The target is archease from a Planctomycetota bacterium, a member of a protein family that assists RNA ligation. Its binding site spans one face of a helix and the neighbouring strands and loops.

Target sequence: MCPMKQKPYRLISHTADIGVRVRGGTLKELFANAAFAMFDLLTDVSEVRHAKSLKIRVIAADLDELMVTWLGELLYKFEVGKTVFSAFKVLEVDNDHLVASVKGEKFAPARHEVVHAIKAVTYHQLKVHKTREGWATTIIFDV

The starting design is a 70-residue minibinder: MTREEAEAALRILDAAEAELKRLIDFFYALFQAYIGSGSDIEREAYVLYQRARISYGKVQKLKDEIREQQ

Computed backbone of the complex, before any changes:
Amino acid sequence: MCPMKQKPYRLISHTADIGVRVRGGTLKELFANAAFAMFDLLTDVSEVRHAKSLKIRVIAADLDELMVTWLGELLYKFEVGKTVFSAFKVLEVDNDHLVASVKGEKFAPARHEVVHAIKAVTYHQLKVHKTREGWATTIIFDV
Amino acid sequence: MTREEAEAALRILDAAEAELKRLIDFFYALFQAYIGSGSDIEREAYVLYQRARISYGKVQKLKDEIREQQ
């Protein structure tokens, strides 16, 4: 049994929604950690096997829109394909473009529980910005 | 911008925000109705839903910027 790992995000208090503060040493790590945080809130990612892999490509007008578009595409895959993800490797990212490889499996009620029914990623308090140690943003989810 | 001009802009942006919220709700409902249907409407509704949400968020940011300059 693996010990509980320190997560790449911190929960923040919010009234009707759920939010996280996400960090990364690089922009690639920030976007990967944001996806991890979203799915870890949605279900327990430690229960998600790497049974299949998908390549995701998104474009947007700026980094904030790119974050919303990136996470929104993953939610689309969950809603339509019933796929939960637990591994995220961002291959390319810049101000208007992201390519990633993601791994997961079909949602299986016997092993996966929906903890938070995340409906959307919002722009509220979203600002992808550079820090001394890398990159950070707050992400507020509409549940 | 004068206080009066800012107040007028904010009223217009409030109306735009309300319309975008209605579009968000509509496109999300349309998407939900077509999940699993095999119709292109499933993806098209989701795209419009996401576009409306992005516009909604940018209107809110613009309102905040106008308020900060007063």

All structures and changes in binding described here are predictions, not measurements. Each variant is built on and compared with the current lead, initially the starting design. Mutations are always in the binder, and the residues they contact are the target's.

## Variant 1

What do Y46F, R51P, I54V and G57A do in the binder's second helix? Tyr46 contacts target Gly72 and Tyr76, Arg51 and Ile54 meet Glu65, and Ile54 and Gly57 border Tyr123.

Predicted binding is much weaker, and no reliable complex emerges. Proline probably disrupts the helix, though the other mutations may contribute.

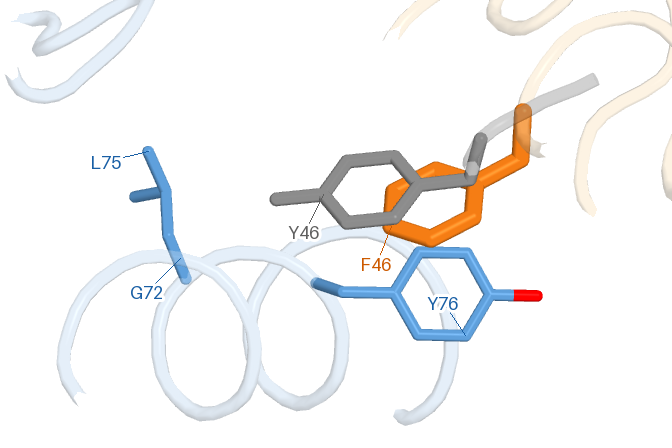
Y46F near Gly72, Leu75 and Tyr76, with the old side chain gray, the new one orange and target residues blue. These views use one predicted model apiece and draw its polar contacts as dashes; the text counts only contacts that most of the models share.

## Variant 2

How do E42Y, R51Q and R53K fare? Glu42 hydrogen-bonds to target Tyr76, while Arg51 and Arg53 form salt bridges with Glu65 and Asp142, respectively.

The variant comes out behind in the prediction. All these polar links disappear, a likely cause, and Lys53 merely grazes the target.

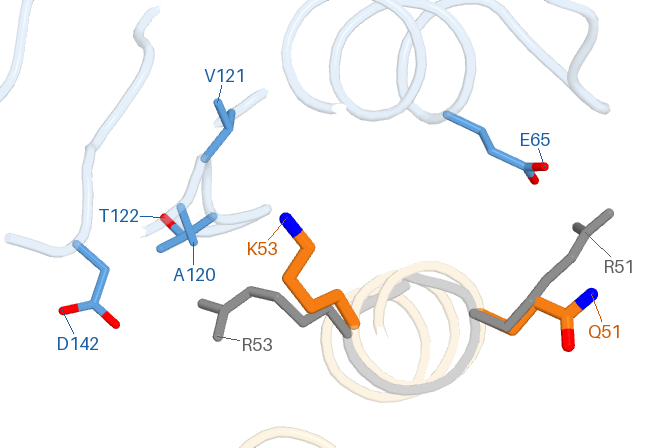
R53K and R51Q with target Glu65, Ala120 and Asp142.

## Variant 3

What about D40I, Y46W, R53Y and K61N? Asp40 has no lasting contact, Tyr46 meets target Gly72 and Tyr76, Arg53 meets Ala120 and Asp142, and Lys61 reaches Asp64, Tyr123 and Leu126.

Predicted binding is stronger, and this becomes the current lead. Trp46 keeps the Gly72 backbone bond and extends to Leu75 and Glu79. Tyr53 lies against Ala120 and Thr122 while hydrogen-bonding to Asp142. Asn61 bonds to the backbone of Tyr123 and Gln125, and Ile40 remains uninvolved. Broader packing and backbone bonds plausibly share the credit.

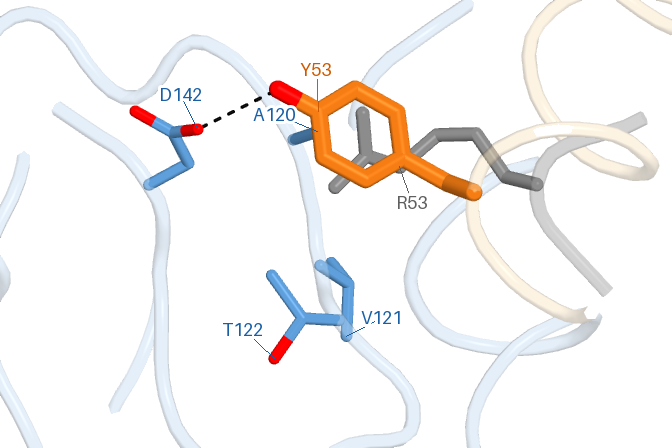
R53Y with target Ala120, Thr122 and Asp142.

## Variant 4

What happens with R43Q, W46F and R51Y? Arg43 pairs with target Glu73 and Arg51 with Glu65, while Trp46 covers Leu75, Tyr76 and Glu79.

This is expected to be a much weaker binder. The salt bridges vanish, and Phe46 retains only Tyr76. Lacking tryptophan's ring NH, it cannot bond to Gly72, which probably adds to the loss.

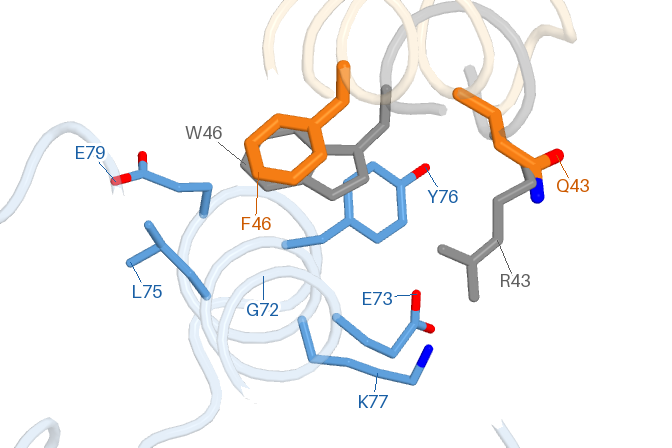
W46F and R43Q with target Gly72, Glu73 and Tyr76.

## Variant 5

Where do Q50M, R51Q, I54V and D64K lead? Gln50 bonds to the target's Val68 backbone, Arg51 pairs with Glu65, Ile54 touches Val68 and Tyr123, and binder Asp64 bonds to His124.

The prediction puts this variant behind. Those polar links go, and the shorter Val54 loses Val68, so several small losses may add up.

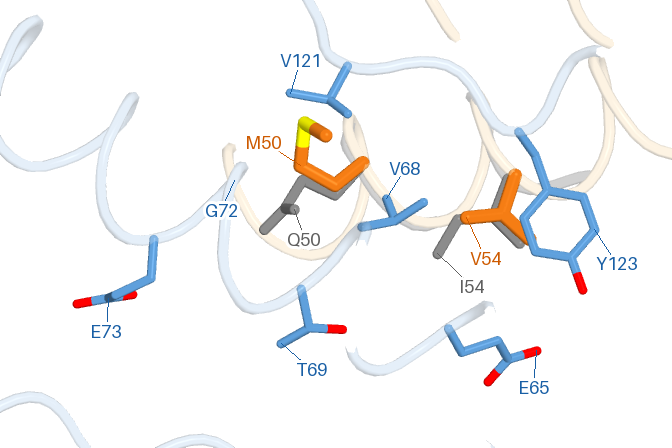
I54V and Q50M with target Val68, Gly72 and Tyr123.

## Variant 6

What does Y53K do alone? Tyr53 lies across target Ala120, Thr122 and Asp142, hydrogen-bonding to the last.

Predicted binding is weaker. Lys53 keeps Ala120 and forms a salt bridge with Asp142, but loses Thr122. Broad ring packing seems worth more here than complementary charge.

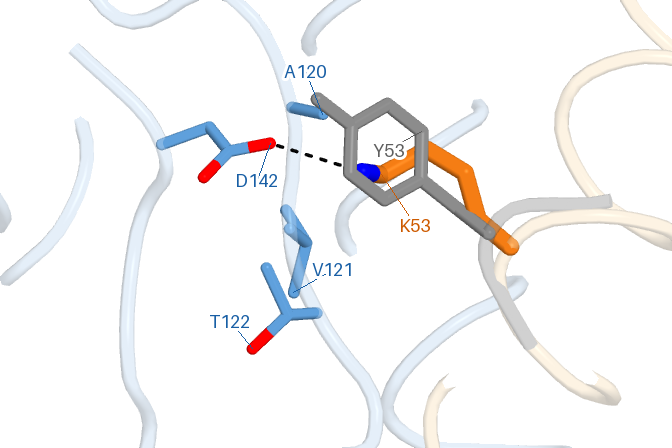
Y53K with target Ala120, Thr122 and Asp142.

## Variant 7

How do I35Q, Q50E and R51N compare? Ile35, in the binder's loop, rests on target Glu79 and Val80. Gln50 bonds to Val68, and Arg51 pairs with Glu65.

A weaker binder is expected. Gln35 trades packing for a bond to the Glu79 backbone, and Asn51 loses contact. Glu50 brings negative charge near Glu73, which may be unfavorable.

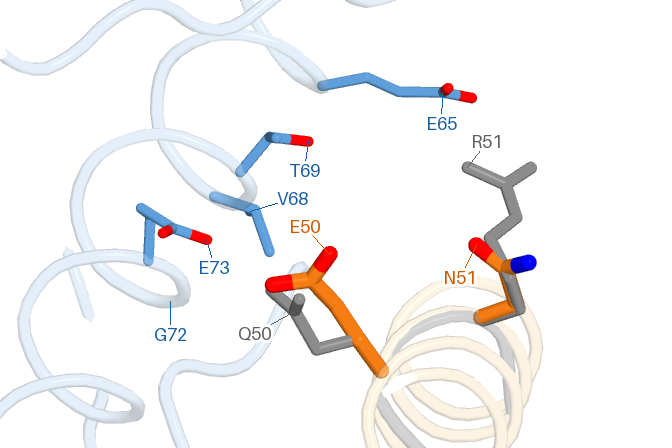
Q50E and R51N with target Glu65, Val68 and Glu73.

## Variant 8

What is the effect of G57H? Gly57, with no side chain, just brushes target Tyr123 and His124.

The variant falls far behind in the prediction. His57 contacts Thr122, Tyr123 and His124, but binder Gln50 loses its Val68 bond and Gln60 loses His124. The ring probably wedges the helix away from the target.

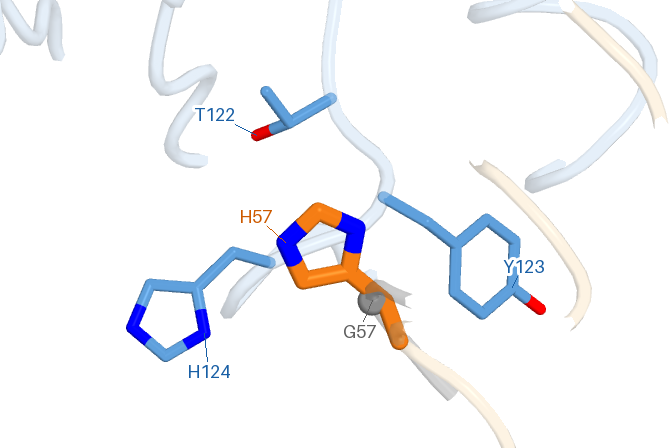
G57H with target Thr122, Tyr123 and His124.

## Variant 9

What follows from R43S, Y53L, G57R and D64L? Arg43 pairs with target Glu73, Tyr53 bonds to Asp142, Gly57 borders Tyr123, and binder Asp64 bonds to His124.

Predicted binding is far weaker, with no trustworthy placement of the binder. Crowding at position 57 and the removal of polar partners are plausible causes.

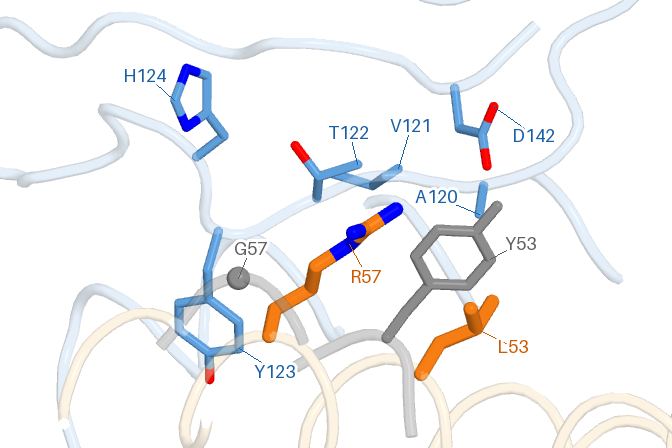
Y53L and G57R with target Thr122, Tyr123 and Asp142.

## Variant 10

How about F26Y, W46F, Y53E and N61R? Phe26 has no stable contact, Trp46 and Tyr53 bond to target Gly72 and Asp142, respectively, and Asn61 bonds to Tyr123 and Gln125.

This one comes out behind in the prediction. Phe46 loses the Gly72 bond, and Glu53 likely repels Asp142. Arg61 finds target Asp64 and Leu126 but approaches the positive Lys127. Tyr26 stays uninvolved.

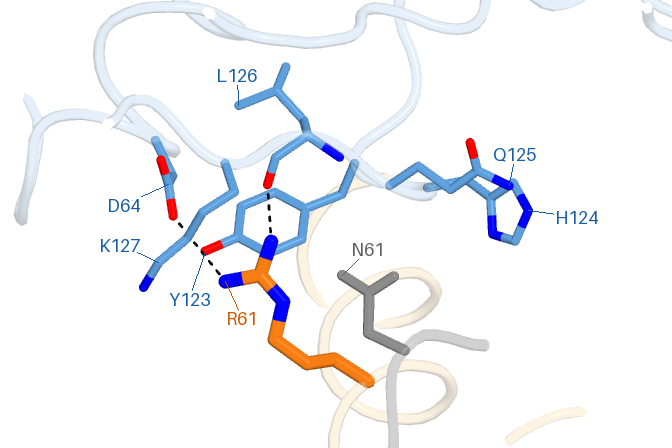
N61R with target Asp64, Leu126 and Lys127.

## Variant 11

What do E42Y, Q60E and D64L bring? Glu42 bonds to target Tyr76, while binder Gln60 rests on His124 and binder Asp64 bonds to it.

A much weaker binder is predicted. Tyr42 packs without hydrogen-bonding, and Glu60 bonds to His124 as Leu64 lets go. Binder Trp46 also loses its Gly72 bond, suggesting a wider shift in fit.

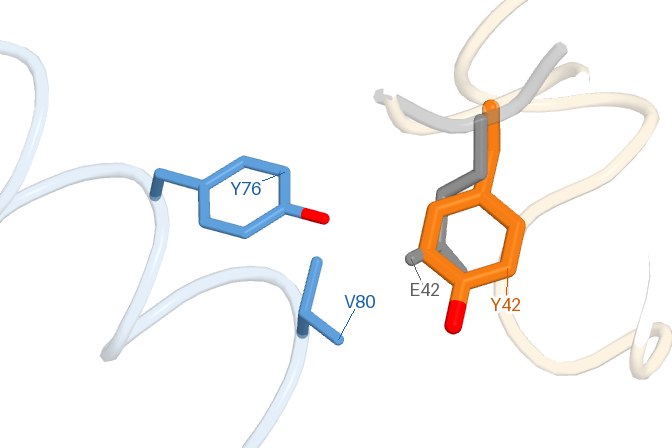
E42Y with target Tyr76 and Val80.

## Variant 12

What comes of Q32Y, R51N, G57S and K58N? Gln32 has no regular partner, Arg51 and Lys58 both pair with target Glu65, and Gly57 skims Tyr123 and His124.

Predicted binding is much weaker. Tyr32 bonds to Glu79 and Ser57 to Tyr123, but Glu65 loses its salt bridges, and the backbone bonds to Gly72 and Val68 disappear. Even serine may crowd position 57.

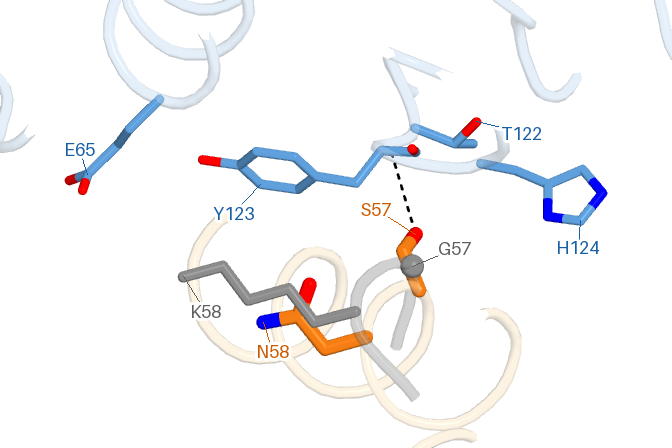
G57S and K58N with target Glu65 and Tyr123.

## Variant 13

What does Q50V do by itself? Gln50 hydrogen-bonds to the backbone of target Val68.

The variant comes out ahead in the prediction and becomes the current lead. Val50 only grazes Val68, and binder Arg51 loses its salt bridge, so the contacts do not explain the gain. A compact nonpolar side chain may simply fit more comfortably.

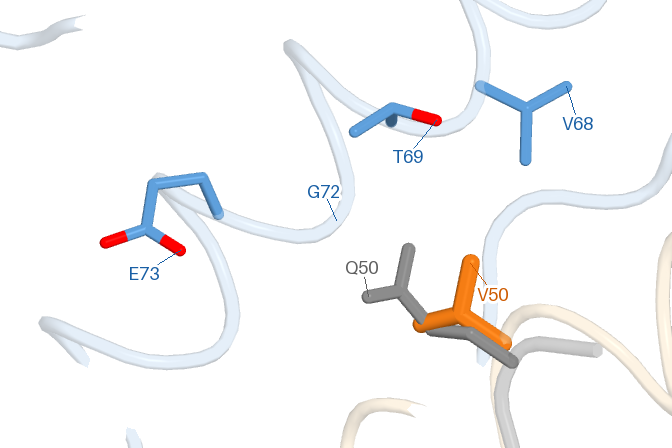
Q50V with target Val68, Thr69 and Gly72.

## Variant 14

How do I35W, W46F, Y49M and I54V perform? Ile35 touches target Glu79 and Val80, Trp46 and Tyr49 bond to the Gly72 and Lys119 backbones, respectively, and Ile54 touches Glu65, Val68 and Tyr123.

This is expected to be a weaker binder. Trp35 bonds to Glu79 and reaches Lys82, but Phe46 and Met49 lose their backbone bonds and Val54 loses Val68, probably outweighing the additions.

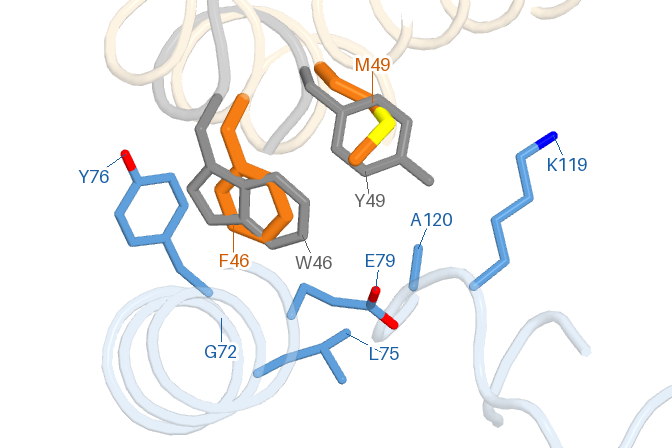
W46F and Y49M with target Gly72, Tyr76 and Lys119.

## Variant 15

What results from R43G, Q60S, N61F and D64Q? Arg43 pairs with target Glu73, while binder Gln60, Asn61 and Asp64 hold the loop around His124.

The prediction places it far behind. Those three positions all release the loop, and Gly43 loses the salt bridge, likely loosening both ends of the interface.

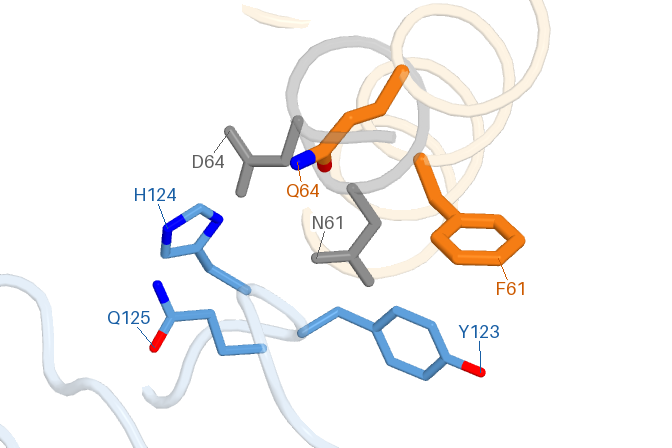
N61F and D64Q with target Tyr123, His124 and Gln125.

## Variant 16

What does K21R do in the first helix? Lys21 has no consistent target contact.

Predicted binding is essentially unchanged, so the current lead stays. Arg21 pairs with Asp142 but also nears the positive Lys119, and the effects may cancel.

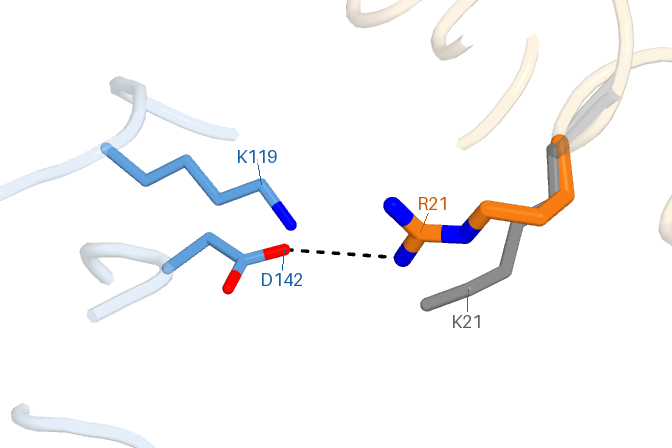
K21R with target Lys119 and Asp142.

## Variant 17

What about L48N, S55A and Y56L? None of these second-helix residues keeps contact with the target.

This is expected to be a stronger binder, and it becomes the current lead. The replacements make no lasting contacts either, leaving the gain unexplained. Alanine and leucine favor helices, so they might steady the fold.

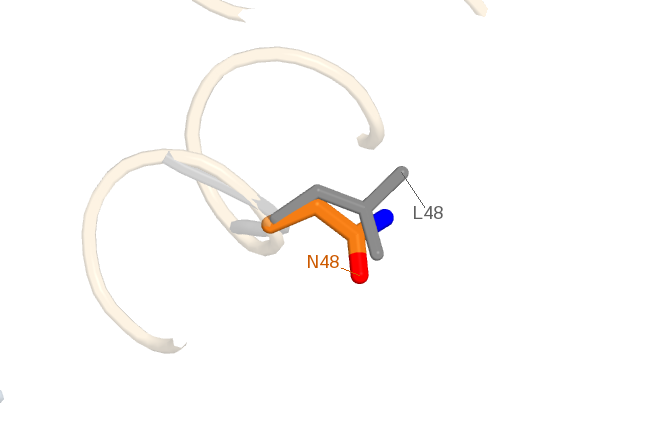
L48N, with no target residue close enough to draw.

## Variant 18

How do Y49F, I54M, K58I and N61Q fare? Tyr49 bonds to the target's Lys119 backbone, Ile54 touches Glu65, Val68 and Tyr123, Lys58 pairs with Glu65, and Asn61 bonds to Tyr123 and Gln125.

Predicted binding is far weaker. Phe49, Met54 and Ile58 still pack against the target and Gln61 skims it, but the backbone bonds and salt bridge are gone, the likeliest explanation.

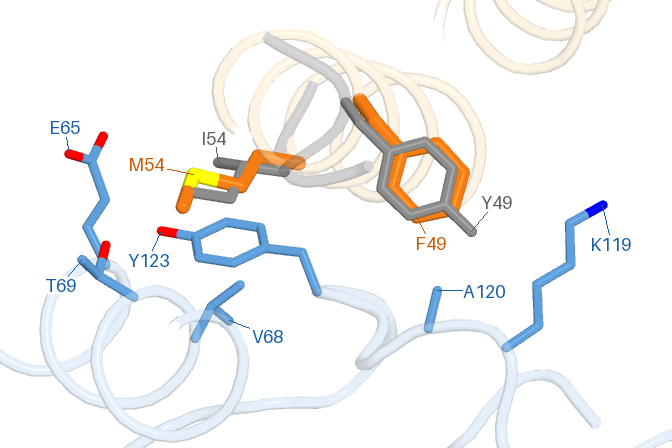
I54M and Y49F with target Val68, Lys119 and Tyr123.

## What the target favors

The best design is variant 17, which carries D40I, Y46W, L48N, Q50V, R53Y, S55A, Y56L and K61N and is predicted to bind far more strongly than the start.

Final sequence: MTREEAEAALRILDAAEAELKRLIDFFYALFQAYIGSGSIIEREAWVNYVRAYIALGKVQNLKDEIREQQ

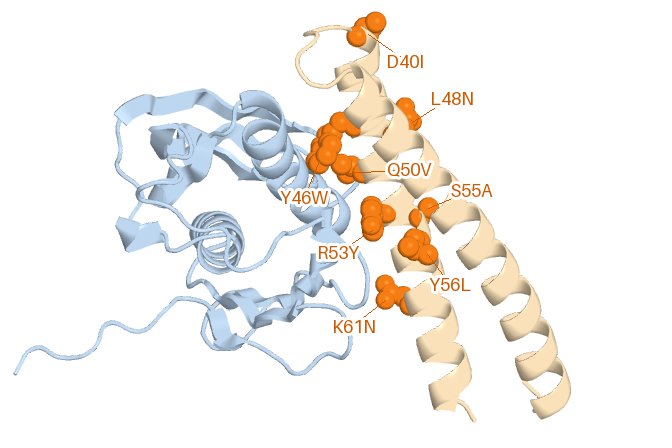
The final complex, with the target pale blue, the binder pale orange and side chains that differ from the start as orange spheres.

The predictions favor aromatic side chains that both pack and hydrogen-bond: binder Trp46 at target Gly72 and Tyr76, Tyr49 at Lys119, and Tyr53 at Ala120 and Asp142. Nonpolar binder residues fill in around them, with Phe31 and Ile35 near target Val80, and Val50 and Ile54 near Val68.

The favored designs keep binder Arg43 and Lys58 opposite target Glu73 and Glu65, and binder Glu42 bonded to Tyr76. Binder Gln60, Asn61 and Asp64 offer polar side chains to the loop around target His124.

In the binder, the predictions argue against bulk at Gly57, charge in place of Tyr53, proline within the helix, and trading hydrogen bonds for packing alone at positions 46, 49 and 61. Single mutations support the preferences at 50, 53 and 57, while the rest are inferred from contacts and combined changes.